# Side-chain changes in a minibinder against a Bradyrhizobium DUF6636 protein

The target was a DUF6636 domain-containing protein from Bradyrhizobium.

Target sequence: MVCQFYTDNGQGVLRCDIMNMETRPRRPADCDLDYGHAFEMSAKGNAERICTGDTVMDPSLPVLAYGEVWRRAGFTCRSEQAGLTCFNAMQHGFSLARGKQELF

Starting minibinder: QNYKYELVRDPRVDKRYGDRYIRVDFLDKNGKVEFSAYFDRKALERMTEAQMQKIARRQRKIARQKGAGAQSANPDDFQ

Predicted structure:
Amino acid sequence: MVCQFYTDNGQGVLRCDIMNMETRPRRPADCDLDYGHAFEMSAKGNAERICTGDTVMDPSLPVLAYGEVWRRAGFTCRSEQAGLTCFNAMQHGFSLARGKQELF
Amino acid sequence: QNYKYELVRDPRVDKRYGDRYIRVDFLDKNGKVEFSAYFDRKALERMTEAQMQKIARRQRKIARQKGAGAQSANPDDFQ
Repeated sequence: MVCQFYTDNGQGVLRCDIMNMETRPRRPADCDLDYGHAFEMSAKGNAERICTGDTVMDPSLPVLAYGEVWRRAGFTCRSEQAGLTCFNAMQHGFSLARGKQELF
Repeated sequence: QNYKYELVRDPRVDKRYGDRYIRVDFLDKNGKVEFSAYFDRKALERMTEAQMQKIARRQRKIARQKGAGAQSANPDDFQ
């Protein structure tokens, strides 16, 4: 999994992509790109699966070891052997694992 | 604006994922790489030029910011 933080119109955004999923979700009828791998949230908004054709894969990013926590601009991500969990200050986020991806 | 771009194999990604992903290098007016993004190869094959340019503008915005991010310890997975 790869996560990138960026700012859009003065608001922080966290995007995470999962590279391997056991089951890919059904693509929405209004999505003409790829769907299922990409998850995004703003600093105060709800997390969503997004429709996009790219990935934020970047082999140069630092590795977050199991048990480690990454924090930026109100976002928190925890890496566990069971999966990656990221959330904002409003406690919205996602839990990503090969077998299950959940929004909360 | 329309970006010229080149598709490039990345050995670091190829070692982990085979031919599933490809790097796209987006070029400036002088032919120099300005920013890059990775694409699922099959998804890229289905894109129109207009879709590619929309994605390029989004990815440029990310690439122009000093990067903050992380990758998981095991890309192949959690059980």

All structures and effects on binding were computed from a model's assessment of the interface, not measured.

## 1. Positions 46 and 65

The first design changed R to K at position 46 and Q to A at position 65. In the binder's second helix, R46 had grazed target D34; in its third, Q65 had rested on target Y6 and T7, hydrogen-bonding to the T7 backbone.

Predicted binding was stronger, and both changes entered the running best. K46 made no lasting contact, A65 stayed against target Y6, and binder R58 switched its salt bridge from target E40 to D54. The helix may have settled more comfortably, though neither change could be credited alone.

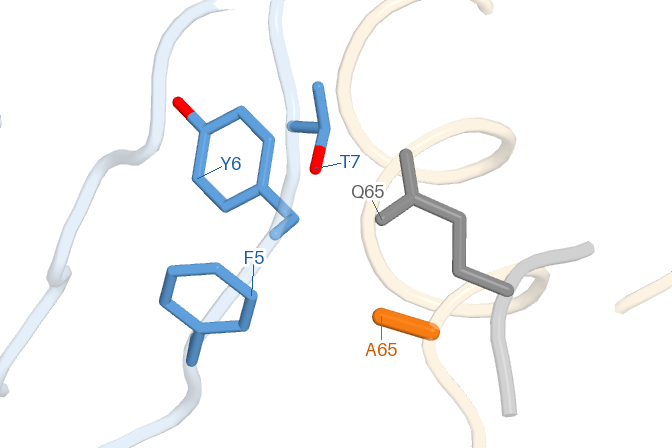
Q to A at position 65 beside target F5, Y6 and T7, with the old side chain gray, the new orange and target residues blue. Throughout, dashed lines are the polar contacts of just the one model drawn; the text follows the consensus of the predictions, so the two can differ.

## 2. Position 70

Next came A to F at position 70, in the binder's fourth strand. Alanine had touched target W70 and shared a backbone hydrogen bond with target C3.

The calculation favored this change, and it was carried forward. F70 kept the bond and nestled among target C3, L64, W70, C77 and L84, probably filling a hydrophobic pocket that alanine had left largely empty.

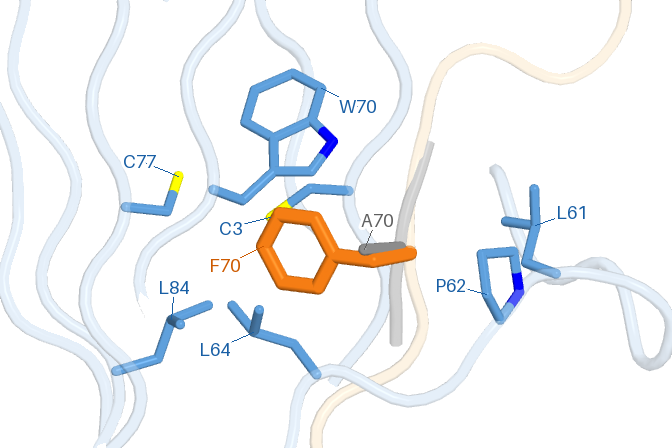
A to F at position 70 among target C3, L64, W70, C77 and L84.

## 3. Position 32

Changing K to E at position 32 reversed the charge of a loop residue with no stable target contact.

Predicted binding was about the same, so the running best stood. E32 also stayed clear of the target, presumably too distant for its charge to matter.

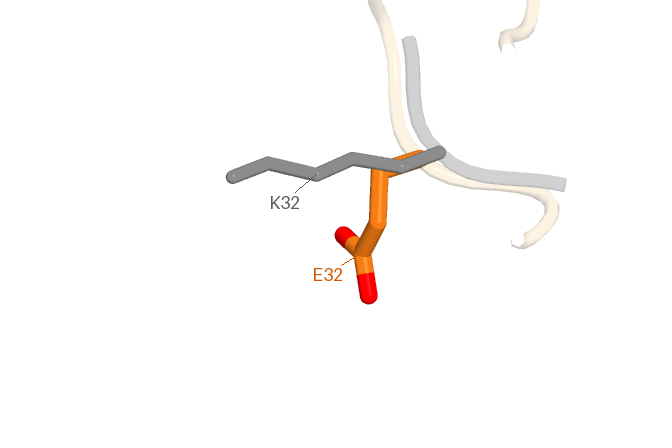
K to E at position 32, with no target residue nearby.

## 4. Position 60

This design changed R to K at position 60, where the third helix's arginine had no regular target partner.

The predicted effect was neutral, and arginine remained. Lysine preserved the charge and found no partner either, which likely explained the result.

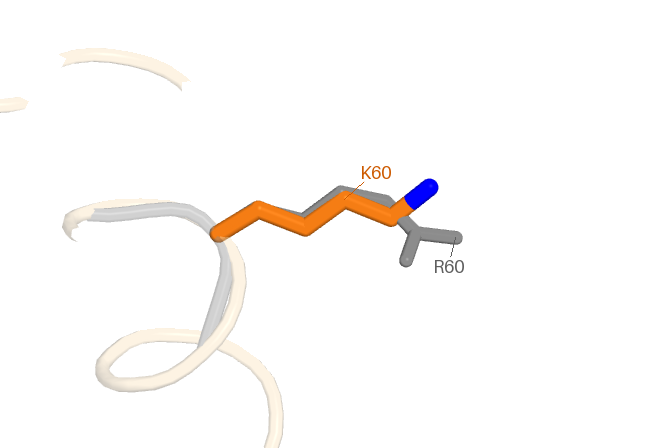
R to K at position 60, with no target residue close enough to show.

## 5. Position 72

In the fourth strand, S to V at position 72 replaced a serine that touched target M1 and hydrogen-bonded to its backbone through both main chain and side chain.

The calculation showed no preference, and serine stayed. Valine kept the main-chain bond and reached target L84, perhaps offsetting the lost side-chain bond.

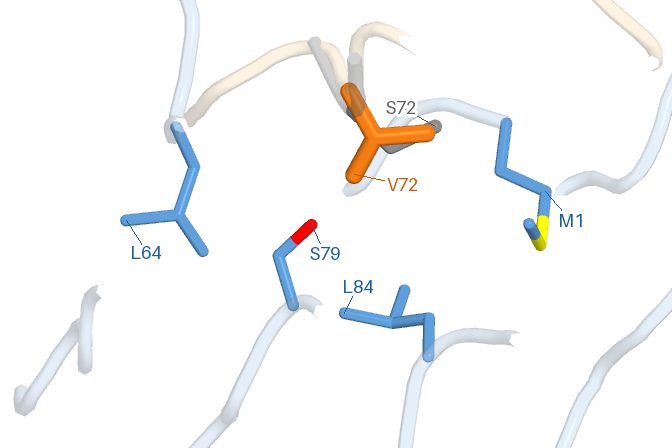
S to V at position 72 near target M1 and L84.

## 6. Positions 72 and 77

S to F at position 72 was paired with D to Y at position 77, in the binder's tail. Both old residues had touched and hydrogen-bonded to target M1.

Predicted binding stayed level with the running best, and neither change was kept. F72 spread across target M1, Y66, S79, G83 and L84, while Y77 disengaged. Extra packing may have balanced the lost hydrogen bonds.

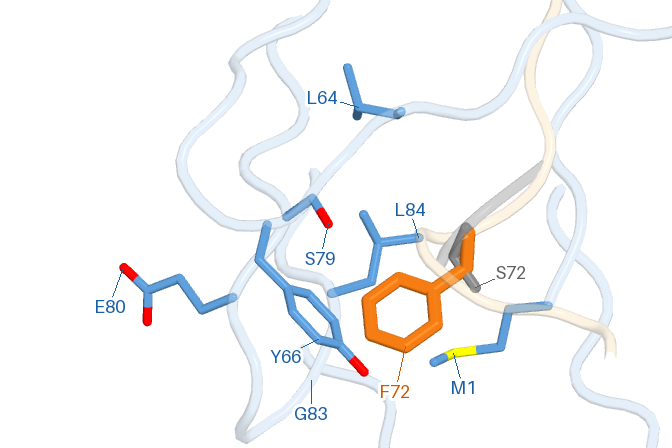
S to F at position 72 among target M1, Y66, S79, G83 and L84.

## 7. Position 21

Y to M at position 21 removed a second-strand ring that lay against target T55 and M57.

The design was predicted to bind more weakly and was set aside. Methionine touched target M19 and T55 but lost M57, suggesting that a broad, rigid ring covered this patch better than a flexible chain.

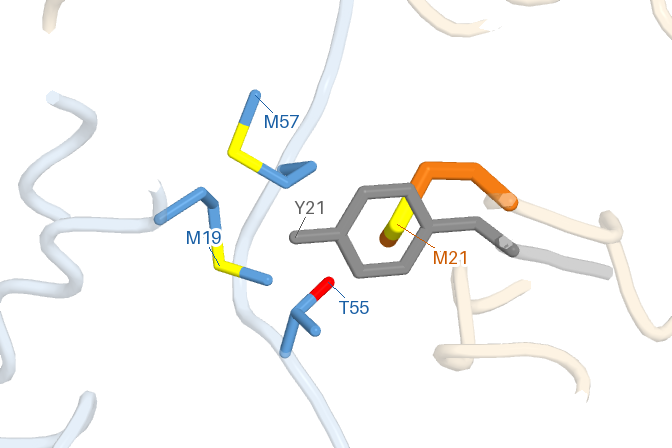
Y to M at position 21 beside target M19, T55 and M57.

## 8. Position 17

In the first helix, Y to W at position 17 enlarged a ring that leaned on target M57.

Predicted binding hardly moved, so tyrosine was retained. Tryptophan met target M19 instead, apparently trading one methionine surface for another.

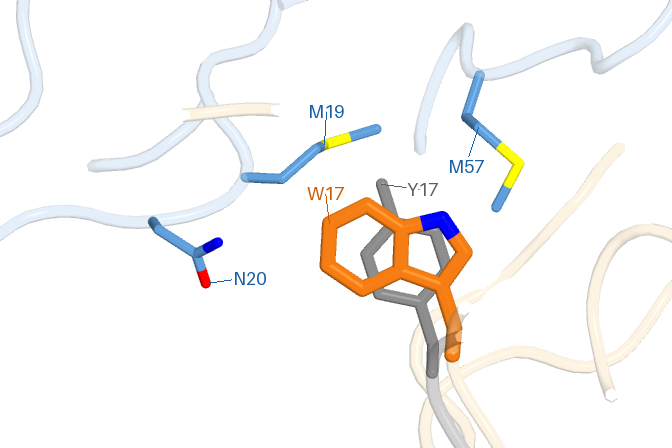
Y to W at position 17 near target M19, N20 and M57.

## 9. Positions 70 and 75

This design combined F to Y at position 70 with P to Y at position 75. Binder F70 had occupied the hydrophobic pocket, and P75, in the tail, had brushed target Y66.

The calculation disfavored the pair, which was dropped. Y70 kept the same pocket neighbors, Y75 made only glancing contacts, and binder Y38 and D77 lost hydrogen bonds to the target. Burying a hydroxyl or losing proline's rigidity could have been costly, but the changes were not tested separately.

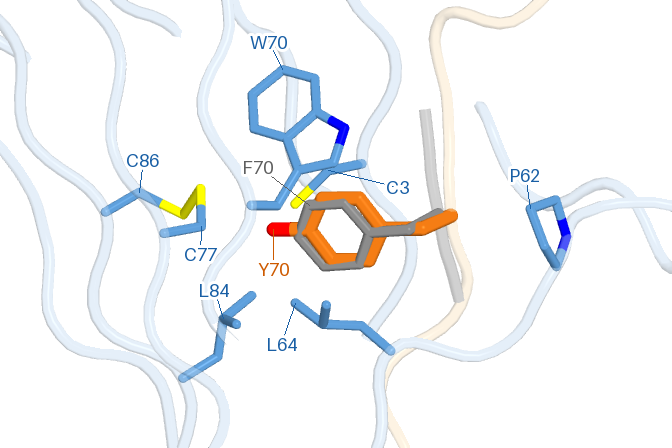
F to Y at position 70 among target C3, L64, W70, C77 and L84.

## 10. Position 74

N to M at position 74 replaced a tail residue that skimmed target M1 and Y66.

With no clear predicted effect, the change was left out. Methionine settled against target M1 while binder D77 stopped packing there, possibly an even exchange.

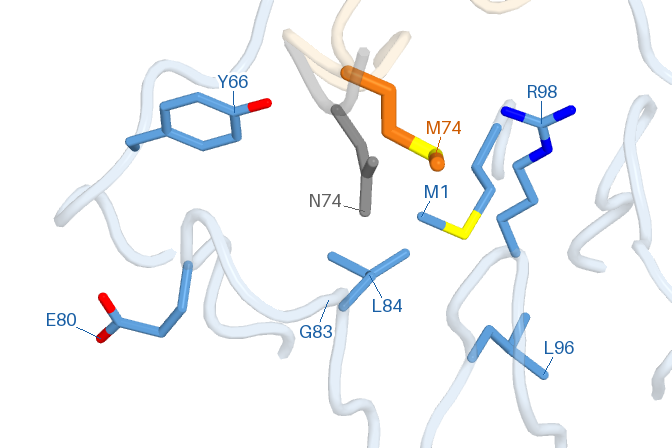
N to M at position 74 near target M1 and Y66.

## 11. Positions 75 and 76

P to D at position 75 came with D to E at position 76. Proline had lightly touched target Y66; binder D76 had lain against target R98, its backbone hydrogen-bonded to target N20.

The design was predicted to bind about as tightly as the running best, which stayed. D75 had no consistent partner, and E76 only grazed target N20 and R98, suggesting that these tail contacts contributed little.

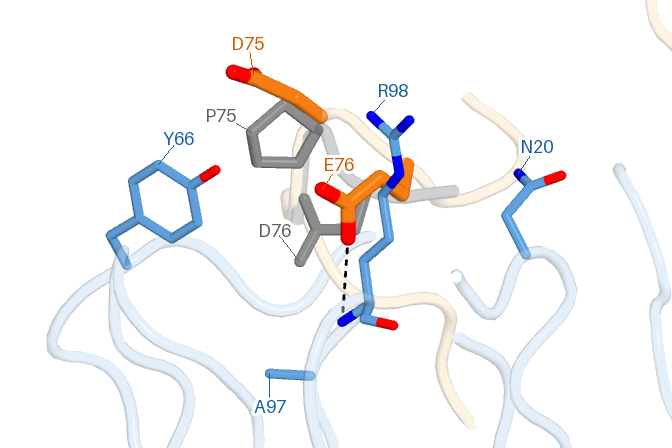
P to D at position 75 and D to E at position 76 near target N20, Y66 and R98.

## 12. Position 68

A to G at position 68 trimmed a loop residue that touched target F5 and shared a backbone hydrogen bond with it.

Predicted binding was essentially unchanged, and alanine stayed. Glycine lost the packing but kept the bond, so the methyl group seemed dispensable.

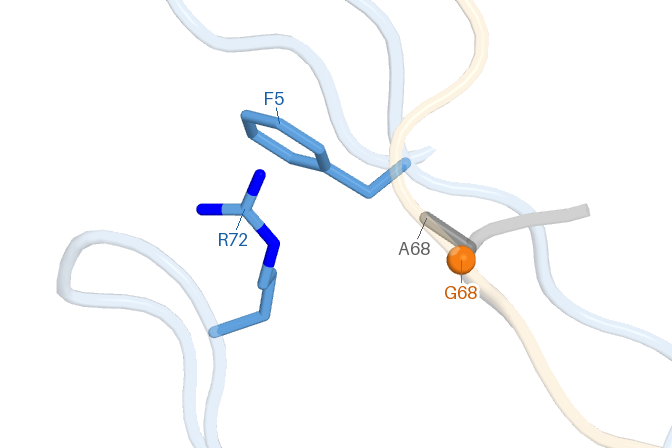
A to G at position 68 beside target F5 and R72.

## 13. Position 76

D to N at position 76 neutralized the aspartate that contacted target N20 and R98.

The calculation rated the designs alike, leaving the running best in place. Asparagine hydrogen-bonded to target N20 and let go of R98, again suggesting that the arginine contact mattered little.

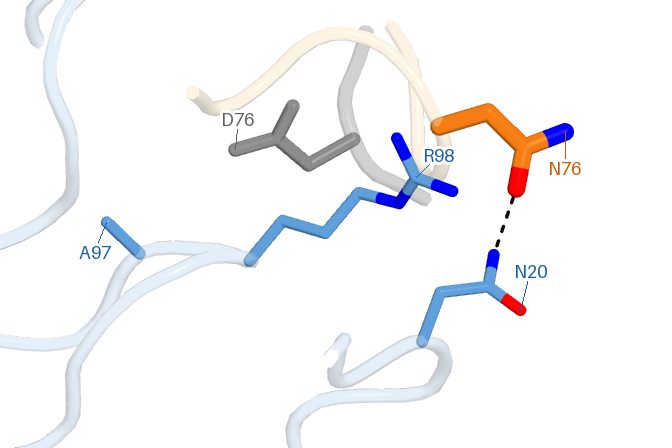
D to N at position 76 near target N20, A97 and R98.

## 14. Positions 17 and 39

Y to L at position 17 accompanied F to I at position 39. Tyrosine had touched target M57, and the third-strand phenylalanine had covered target G53 and D54.

The predicted effect was negligible, and neither change was adopted. L17 still met target M57, while I39 scarcely reached the old partners. New contacts, including a salt bridge from binder R20 to target D34, may have compensated.

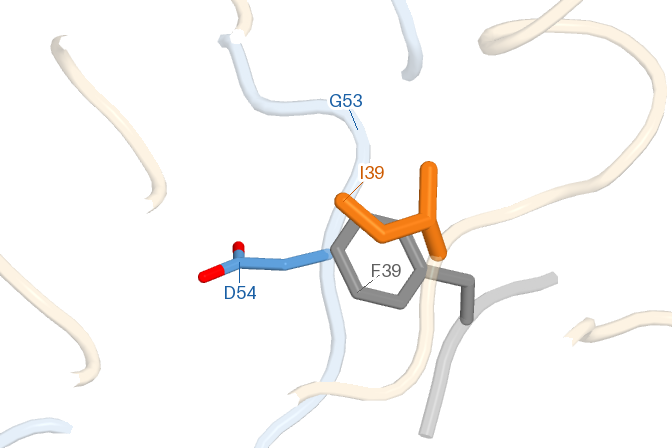
F to I at position 39 beside target G53 and D54.

## 15. Position 73

A to Y at position 73 enlarged a loop residue that touched target Y66 and paired with the backbone of target L64.

Predicted binding held steady, so alanine remained. Tyrosine kept both contacts, and its backbone hydrogen-bonded to target Y66. Binder S72 and D77 lost packing against target M1, perhaps cancelling any gain.

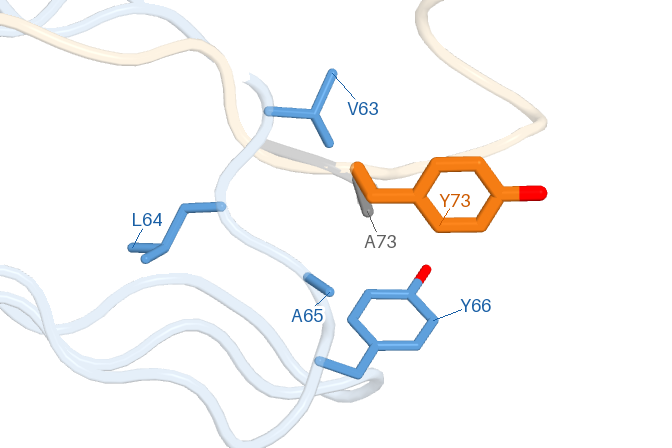
A to Y at position 73 beside target L64 and Y66.

## 16. Position 51

Q to A at position 51 shortened a third-helix side chain that hydrogen-bonded to target D32 and rested on L33.

The calculation neither favored nor disfavored it, and glutamine stayed. Alanine lost the bond and only brushed target L33. Such hydrogen bonds compete with water, which may explain why this one seemed expendable.

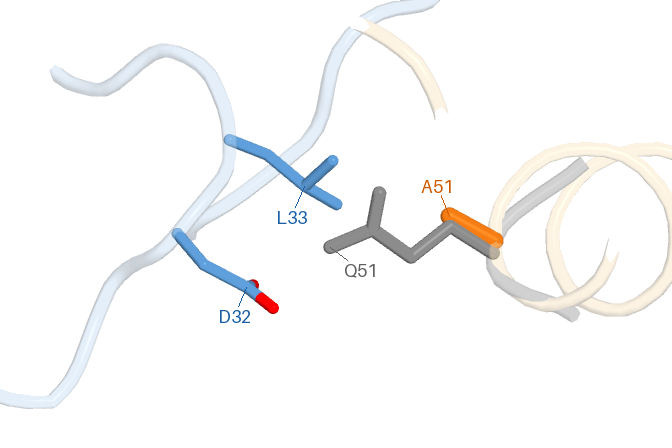
Q to A at position 51 near target D32 and L33.

## 17. Position 74

N to K at position 74 put a charge where asparagine had faintly contacted target M1 and Y66.

Predicted binding was similar, and the running best held. Lysine lay against target Y66 while binder D77 released target M1, possibly another even trade.

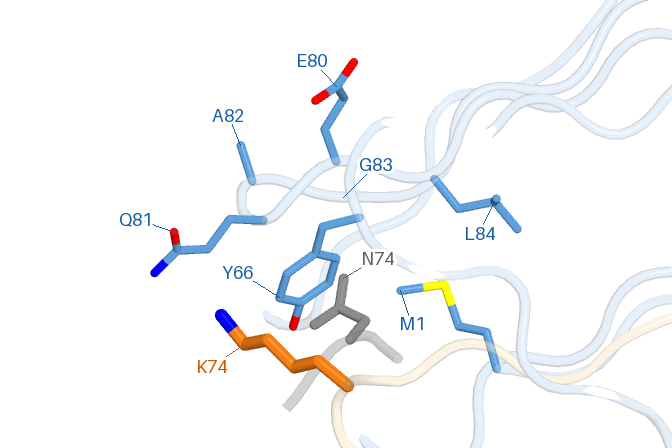
N to K at position 74 near target M1, Y66 and E80.

## 18. Positions 62 and 75

This design joined I to E at position 62 with P to D at position 75. The third-helix isoleucine had sat against target Q4 and Y6, and proline had grazed target Y66.

The pair was predicted to diminish binding and was discarded. E62 touched and hydrogen-bonded to target Y6 but lay near the acidic target E40 and D54; D75 bonded to the backbone of target M1. Repulsion at position 62 was a plausible cause, since D75 had been tolerated in design 11, though neither change was isolated.

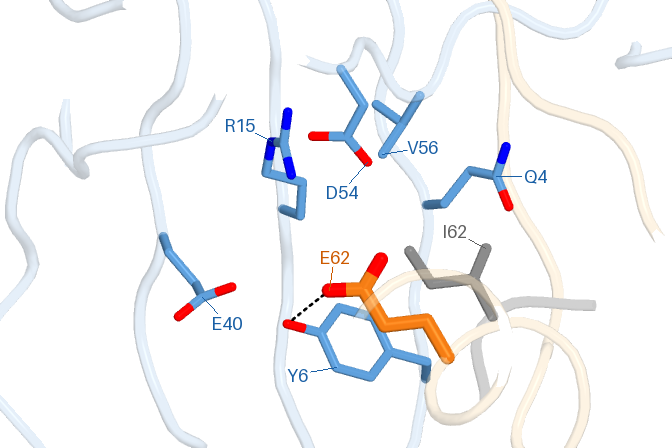
I to E at position 62 among target Q4, Y6, E40 and D54.

## What the predictions favored

The best design overall: QNYKYELVRDPRVDKRYGDRYIRVDFLDKNGKVEFSAYFDRKALEKMTEAQMQKIARRQRKIARAKGAGFQSANPDDFQ

It carried K46, A65 and F70 from designs 1 and 2, and was predicted to bind far more tightly than the start, with a confidently modelled interface.

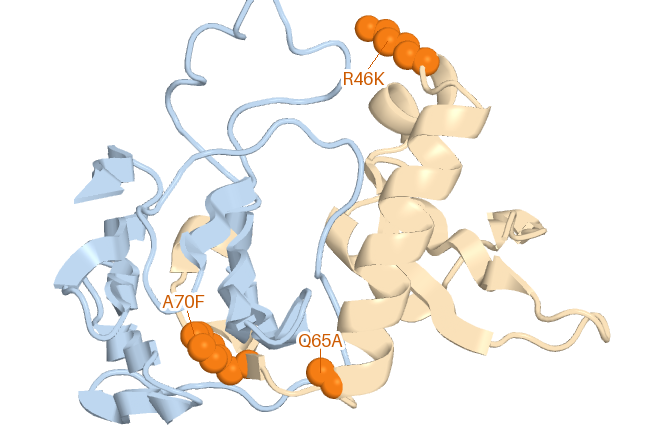
The whole complex, with the target pale blue, the binder pale orange and side chains differing from the start as orange spheres.

The predictions favored a large nonpolar ring at binder position 70, in the pocket lined by target C3, L64, W70, C77 and L84. They preferred tyrosine over methionine at position 21, against target T55 and M57, and favored K46 and A65 as a pair. Nonpolar isoleucine appeared to suit position 62, beside target Y6.

Backbone hydrogen bonds from binder positions 38, 68 and 70 to 73 framed the modelled interface, along with salt bridges from binder R58 and K61 to target D54 and D8, although those two basic residues were never varied.

The calculations argued against methionine at position 21 and, less certainly, against an acid at 62 or tyrosines at 70 and 75 together. Extra side-chain contacts at positions 72 to 74 brought no predicted gain.